# Design review: a minibinder against oligoribonuclease

A lone tryptophan stands out among the arginines and lysines of this site on oligoribonuclease, the enzyme that degrades very short RNAs. The candidate binder is a helical miniprotein of 70 residues. All structures and binding effects described here are computed predictions, and none is an experimental result.

Target sequence: MADDRLVWMDLEMTGLDPERERILEIASLVTDFDLDEIAAGPELVLRQPDEVLAAMDDWNRRQHAASGLTERSRRSATDEALAETATLEFLRRHVAEGAAPLAGNSVHHDRRFLTQFMPRLAAYLHYRNVDVSTVKELARHWYPAVFARRPPKRKSHRALDDIRESIAELRYYRETIFR

Starting binder sequence: SEGIPVEDWTPEQFQAFVDKKYSEAARKEGFTEEEIAEFLQFVKDNPGLYSMEEAVDQFIGLLILEREEQ

Folding the sequences together gives this model.
Amino acid sequence: MADDRLVWMDLEMTGLDPERERILEIASLVTDFDLDEIAAGPELVLRQPDEVLAAMDDWNRRQHAASGLTERSRRSATDEALAETATLEFLRRHVAEGAAPLAGNSVHHDRRFLTQFMPRLAAYLHYRNVDVSTVKELARHWYPAVFARRPPKRKSHRALDDIRESIAELRYYRETIFR
Amino acid sequence: SEGIPVEDWTPEQFQAFVDKKYSEAARKEGFTEEEIAEFLQFVKDNPGLYSMEEAVDQFIGLLILEREEQ
Repeated sequence: MADDRLVWMDLEMTGLDPERERILEIASLVTDFDLDEIAAGPELVLRQPDEVLAAMDDWNRRQHAASGLTERSRRSATDEALAETATLEFLRRHVAEGAAPLAGNSVHHDRRFLTQFMPRLAAYLHYRNVDVSTVKELARHWYPAVFARRPPKRKSHRALDDIRESIAELRYYRETIFR
Repeated sequence: SEGIPVEDWTPEQFQAFVDKKYSEAARKEGFTEEEIAEFLQFVKDNPGLYSMEEAVDQFIGLLILEREEQ
């Protein structure tokens, strides 16, 4: 039971293609399979060079400028290696190597970026996913009334709060669909 | 917008770009033209609350609830 845990992550990127884009922010959080929060991990903004930040498409450039993430990235002292190491130190305190699935929304995108830029962190996770976006997609088609009544989104400036909203959504599905 | 830096766009040019992106997402989900117009208004009524994907999902939920009221 102690090794029966989930690693939740939320990554912000300059775009969707890891061959062209970079990680701007990473947050992590550990729960058990009852979805009770065990520990909140670091929220880290990654330093990216000006040429990377300037190369974002118009949509991402506007969104990240409006949130302040672009300027925080430009000023950050944390590079990819330091962010990986800090996140790994957190995970080692709470989950065994290779034991915990990666949880979140559309986590296949997160895994692509982790494999490319944080390979030690990617290798620390179990290969299985707990993807709330997959459950949401099934709910939309198979349980539309349940889908329509999802918990409301709240405004937040924190990546950890986005993770907690994903956890709340999965808990909602557990109680409404997985009875 | 092509050849013009984003910082030089008028508010109307930027809004047209945003509307185009949201309309493209809505069409991928099969929204009718009337539903697209309603969706764009929904987005404008909820500034900064949703990502584009979240806004689509939320509006689909609203359409489902509307059908249940029928």

Each variant is made from, and compared with, the parent sequence, meaning the best design up to that point. Mutations are always in the binder.

## 1. Leu49 to Lys

Leu49 lies in a loop, and its contacts are unknown because the starting binder cannot be placed reliably on the target. Lysine here is predicted to be deleterious. Placement stays uncertain, so no contact explains the result.

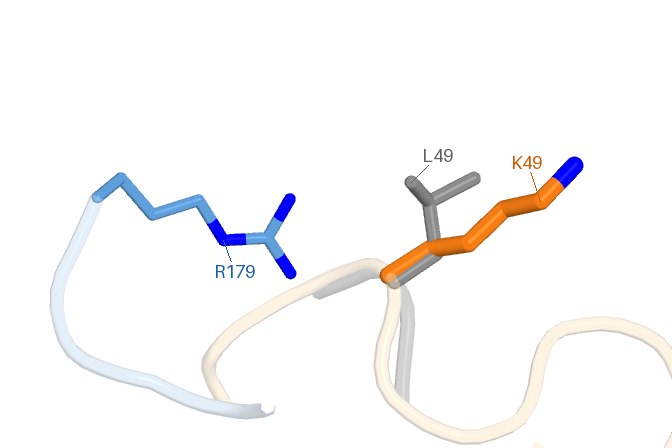
Leu49 to Lys near target Arg179, with the old binder laid onto the new pose, the old side chain gray, the new one orange and the target residue blue. The close-ups each come from a single predicted structure, whose polar contacts are dashed; a bond that most other predictions lack is treated as absent in the text.

## 2. Asp57 to Ile

Asp57, in helix 3, has no assignable partner in the parent sequence. Replacing its carboxylate with a branched hydrocarbon is computed to be unfavorable, and the binding mode remains unresolved.

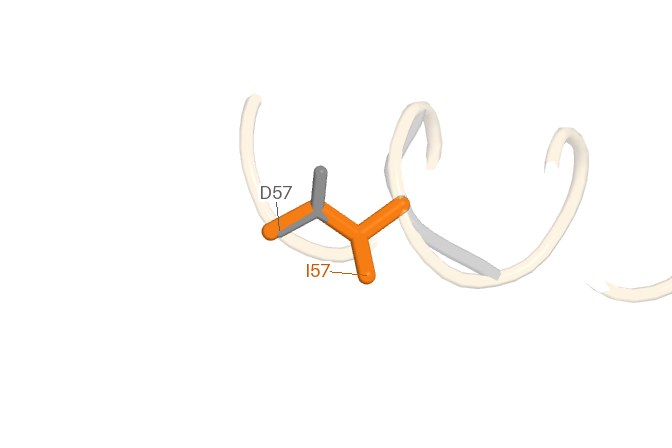
Asp57 to Ile, with the old binder laid onto the new pose and no target residue near enough to draw.

## 3. Leu65 to Glu

This mutation puts a charge on helix 3 in place of a leucine whose contacts are also undefined. The prediction is deleterious, with no dependable complex to show why.

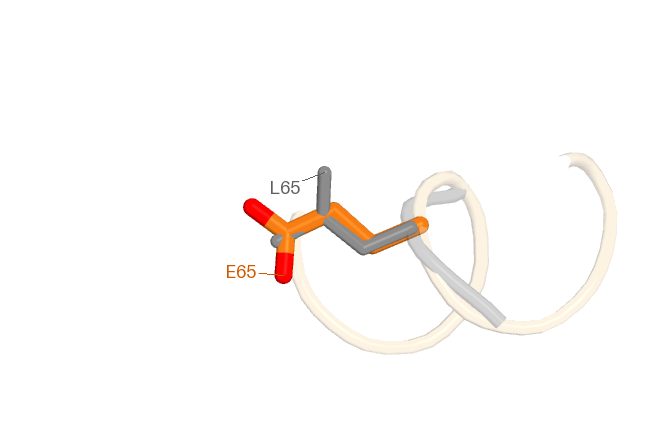
Leu65 to Glu, with the old binder superposed on the new pose and no target residue in drawing range.

## 4. Glu54 to Trp

Glu54, another helix 3 residue with no known partner so far, becomes a large aromatic. The exchange is computed to be unfavorable, and the binder still has no settled position.

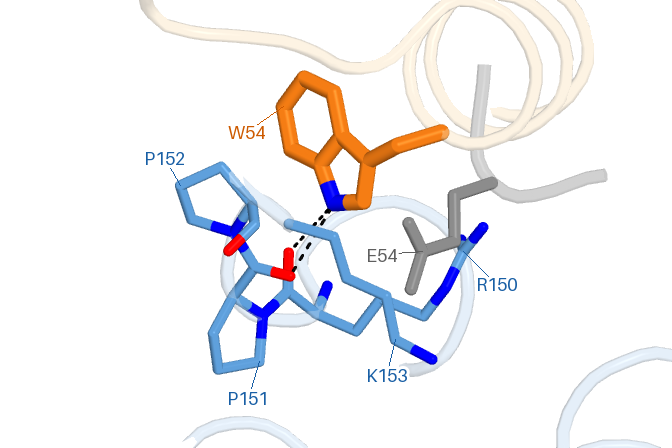
Glu54 to Trp beside target Arg150, Pro151, Pro152 and Lys153, with the old binder laid onto the new pose.

## 5. Gly61 to Leu

Gly61 in helix 3 has neither a side chain nor established contacts. Adding leucine is predicted to be deleterious. Crowding is possible, but the geometry is too uncertain to say. The starting design remains the parent sequence.

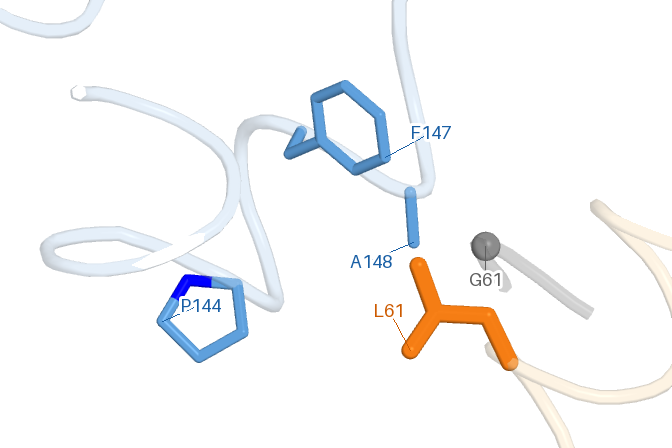
Gly61 to Leu with target Pro144, Phe147 and Ala148.

## 6. Ala37 to Glu

Ala37 sits in helix 2, with no contacts that can be assigned. Glutamate is predicted to be strongly beneficial, and this variant becomes the parent sequence. The binder now takes a credible position on the target, yet Glu37 makes no persistent contact with it. Added negative charge may suit the basic site from a distance, or the effect may lie within the binder's own fold.

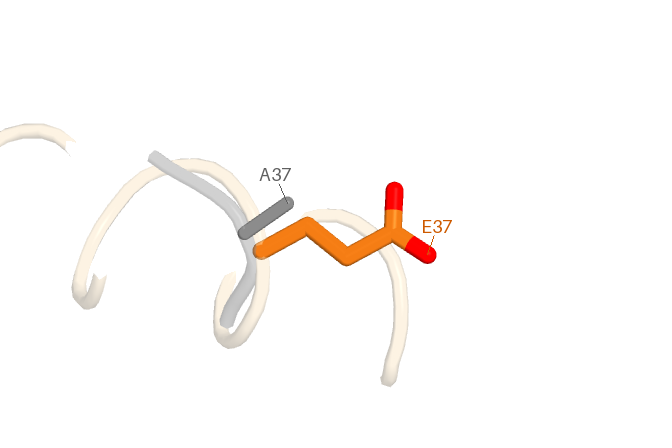
Ala37 to Glu, with no target residue close enough to draw.

## 7. Arg67 to Lys

Arg67, near the end of helix 3, has no lasting contact with the target. This charge-preserving mutation is computed to be unfavorable and is dropped. Lysine finds no partner either, so the contacts leave the loss unexplained.

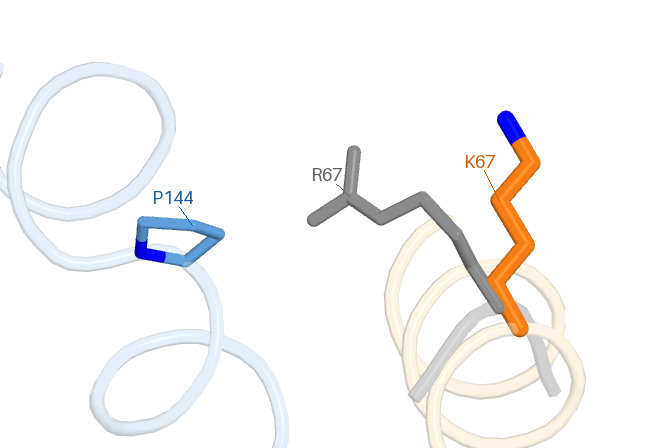
Arg67 to Lys near target Pro144.

## 8. Val18 to Asp

Val18 in helix 1 does not consistently touch the target. Aspartate is computed to be favorable and joins the parent sequence. Asp18 forms a salt bridge with target Arg62, and pairing with that positive charge probably accounts for the gain.

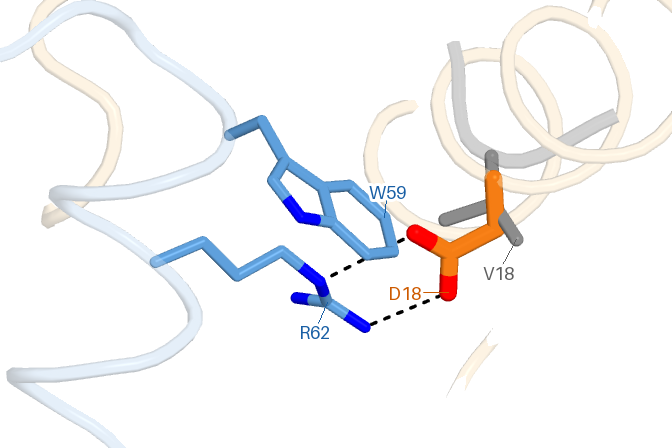
Val18 to Asp with target Trp59 and Arg62.

## 9. Glu68 to Tyr

Glu68, at the end of helix 3, forms a salt bridge with target Arg149. The mutation is predicted to be deleterious, so glutamate stays. Tyrosine rests against target Ala145 instead, and this small nonpolar surface seems a poor substitute for the ion pair.

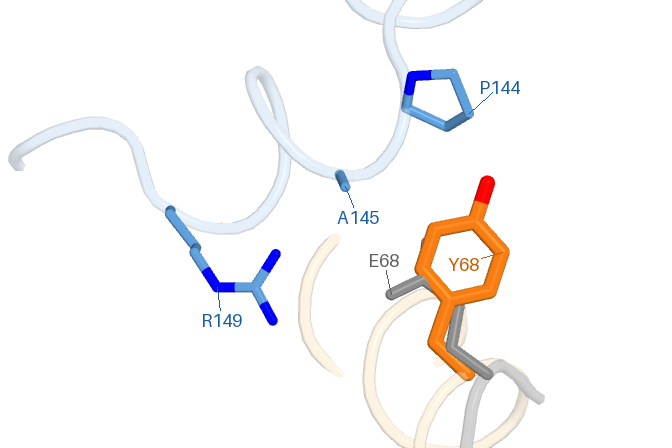
Glu68 to Tyr with target Pro144, Ala145 and Arg149.

## 10. Phe14 to Glu, Glu29 to Asp and Leu62 to Lys

In helix 1, Phe14 lies against target Arg62 and Glu29 forms a salt bridge with target Arg140. The binder's own Leu62, in helix 3, has no regular target partner. Together the mutations are predicted to be beneficial, and all three are carried forward.

Glu14 still lies against target Arg62, which binder Trp9 now contacts too. The shorter Asp29 only grazes target Arg140, and Lys62 remains unengaged. More negative charge around target Arg62 may outweigh the lost bridge, but no single mutation can be credited.

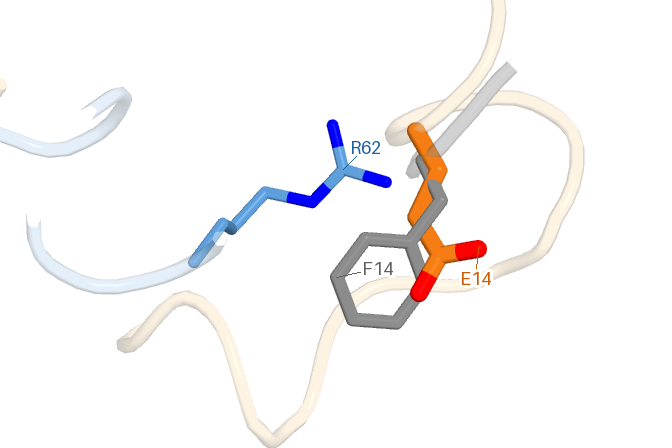
Phe14 to Glu beside target Arg62.

## 11. Arg67 to Lys

In the updated parent sequence, Arg67 still lacks a stable target contact. This time lysine is predicted to be neutral, and it is not adopted. It again engages nothing, so the difference from variant 7 suggests a dependence on the surrounding sequence.

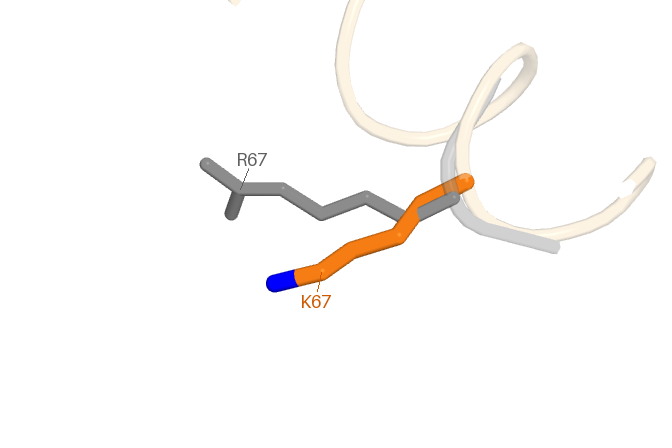
Arg67 to Lys, with no target residue within drawing distance.

## 12. Ser51 to Ala

Ser51, in the loop before helix 3, brushes target Lys155. Removing its hydroxyl is computed to make no appreciable difference, and serine is retained. Alanine keeps the same glancing contact, suggesting that the hydroxyl contributes little.

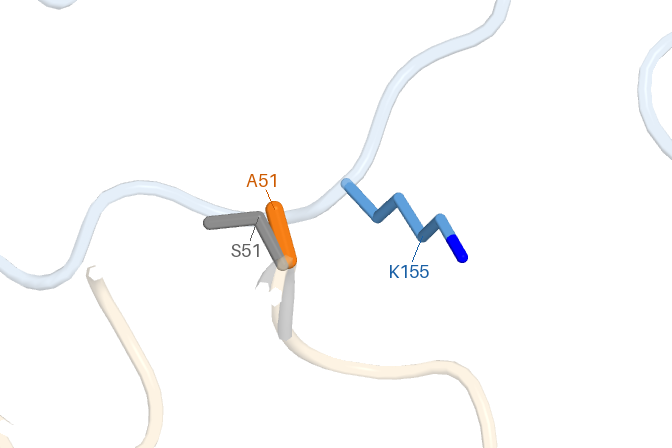
Ser51 to Ala near target Lys155.

## 13. Phe17 to Tyr

Phe17 in helix 1 sits against target Asp58 and Trp59, the site's tryptophan. The predicted effect of tyrosine is neutral, leaving the parent sequence unchanged. Tyr17 preserves both contacts and adds a hydrogen bond to the backbone of target Trp59. That bond may only repay the cost of taking the hydroxyl out of water.

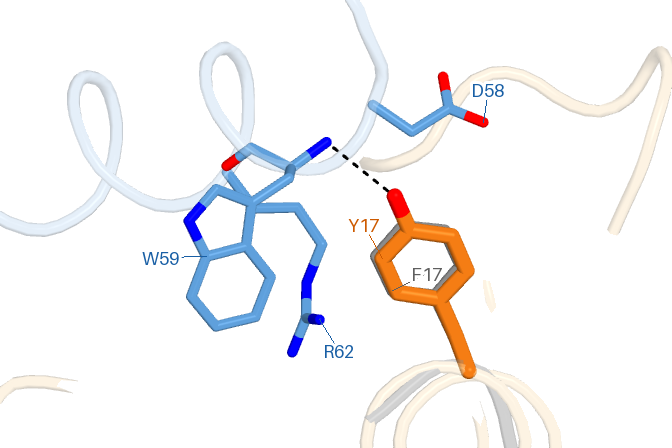
Phe17 to Tyr with target Asp58, Trp59 and Arg62.

## 14. Glu54 to Leu

Glu54 forms a salt bridge with target Arg150, lies along target Lys153 and hydrogen-bonds to that lysine's backbone. Leucine is computed to be unfavorable and is not kept.

Leu54 only skims target Lys153, and the backbone hydrogen bond between binder Leu49 and target Lys155 disappears. Binder Tyr50 now leans on target Lys155, and binder Gln58 hydrogen-bonds to target Arg150, apparently without making up the loss. A need for the carboxylate would also fit the earlier result with tryptophan.

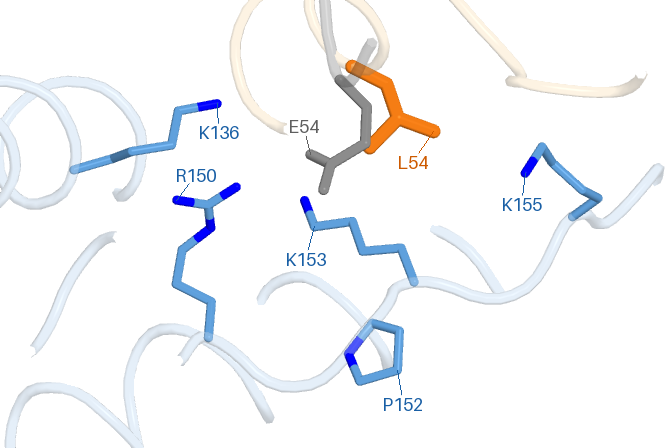
Glu54 to Leu with target Lys136, Arg150, Pro152, Lys153 and Lys155.

## 15. Gly61 to Trp

In the current parent sequence, Gly61 lightly touches target Phe147 and Ala148. Tryptophan is predicted to be strongly deleterious and is rejected. The binder can no longer be placed reliably. Taken with the leucine result, this suggests that helix 3 passes too close to the target here to admit a bulky side chain.

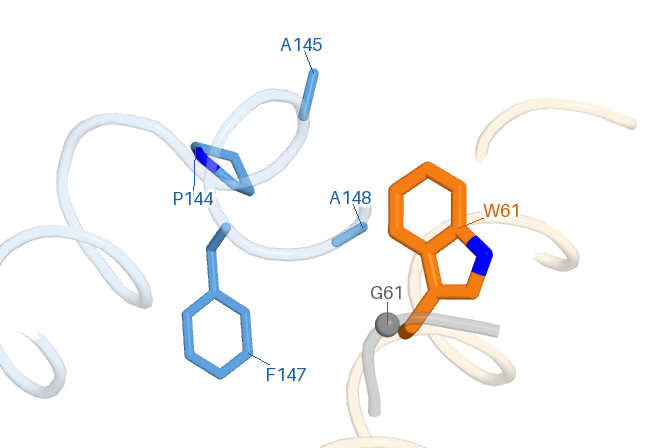
Gly61 to Trp with target Pro144, Ala145, Phe147 and Ala148.

## 16. Phe17 to His

This variant gives Phe17, which contacts target Asp58 and Trp59, a smaller and more polar ring. The change is computed to be neutral, so phenylalanine stays. His17 holds both contacts and hydrogen-bonds to target Arg62. Since three different rings fare alike, their shared packing probably matters more than an added hydrogen bond.

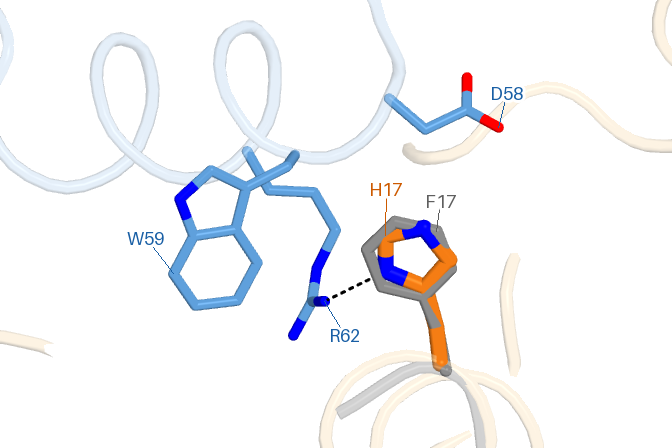
Phe17 to His with target Asp58, Trp59 and Arg62.

## 17. Gln15 to Glu, Lys20 to Glu and Leu49 to Lys

Gln15 and Lys20 in helix 1 make no sustained target contact, while the Leu49 backbone hydrogen-bonds to that of target Lys155. The combination is computed to be highly unfavorable and is discarded. No trustworthy binding mode remains. Lys49 could be repelled by the target's basic loop, consistent with variant 1, but the two glutamates may also contribute.

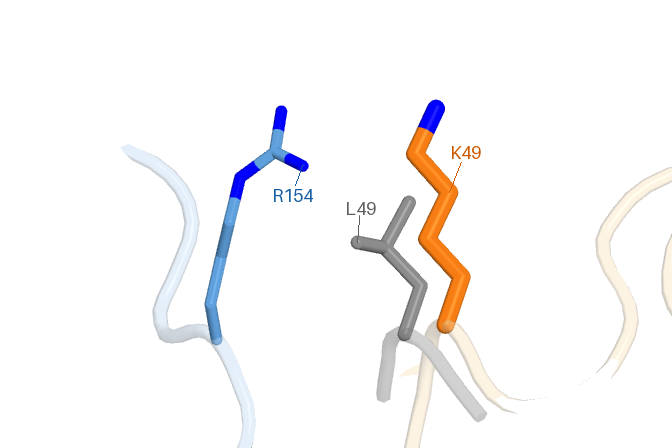
Leu49 to Lys near target Arg154, with the variant laid onto the earlier design's pose.

## 18. Ser1 to Gly, Gly61 to Ser and Ile64 to Lys

Ser1, at the binder's N terminus, has no consistent partner. In helix 3, Gly61 grazes target Phe147 and Ala148, while Ile64 nestles against both and against target Pro144. This set is predicted to be strongly deleterious, and none of it is kept.

Gly1 brushes target Asp58, and Ser61 presses on target Ala148 and hydrogen-bonds to target Arg150. Lys64 keeps target Pro144 and Phe147 but loses Ala148. Binder Glu54 gains a salt bridge with target Lys136 and gives up its hydrogen bond to the target Lys153 backbone. A charge on the nonpolar patch and added bulk at position 61 are both plausible causes, which this variant cannot separate.

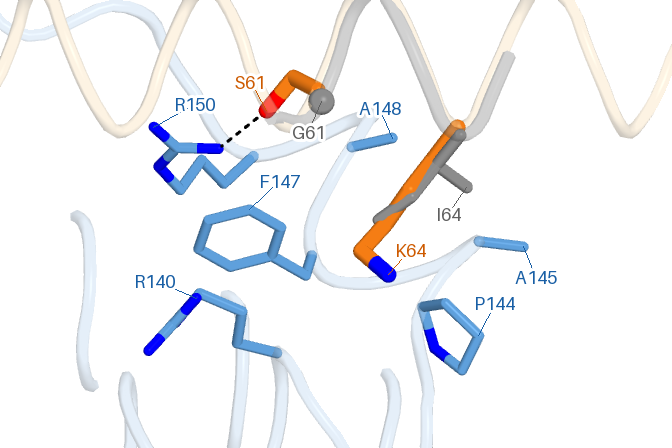
Ile64 to Lys and Gly61 to Ser with target Arg140, Pro144, Ala145, Phe147, Ala148 and Arg150.

## The resulting design

The best design is variant 10, which carries Ala37 to Glu, Val18 to Asp, Phe14 to Glu, Glu29 to Asp and Leu62 to Lys. It is computed to be far more favorable than the start, and its interface is predicted with confidence.

Final binder sequence: SEGIPVEDWTPEQEQAFDDKKYSEAARKDGFTEEEIEEFLQFVKDNPGLYSMEEAVDQFIGKLILEREEQ

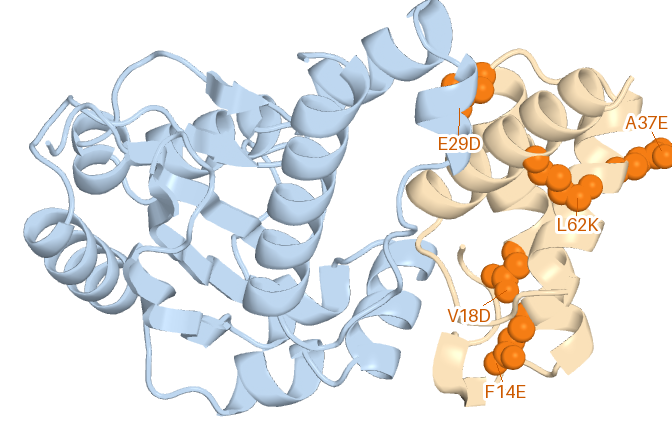
The whole final complex, with the target pale blue, the binder pale orange and side chains that differ from the start shown as orange spheres.

## What this target wants from a binder

Around target Trp59, the predictions favor packing with acidic residues alongside. Binder Phe17, Lys21, Tyr22 and Met52 contact the tryptophan, and position 17 accepts phenylalanine, tyrosine or histidine about equally. Binder Asp18 pairs with target Arg62, which binder Val6, Trp9 and Glu14 also touch.

Along helix 3, the modelled interface matches carboxylates to basic side chains. Binder Glu53 and Asp57 pair with target Lys136, Glu54 with target Arg150, and Glu68 with target Arg149. Nonpolar residues complete this face: binder Ile60 lies on target Arg140 and Phe147, Ile64 on target Pro144, Phe147 and Ala148, and Leu65 on target Ala148 and Arg149. The predictions also favor keeping Gly61, Leu49 with its backbone bond to target Lys155, and Glu37, despite its lack of a direct partner.

They argue against hydrophobic or aromatic replacements for the acids at binder positions 54, 57 and 68, bulk at 61, lysine at 49 and glutamate at 65. Lysine at 64 is also suspect, although it appears only alongside other mutations.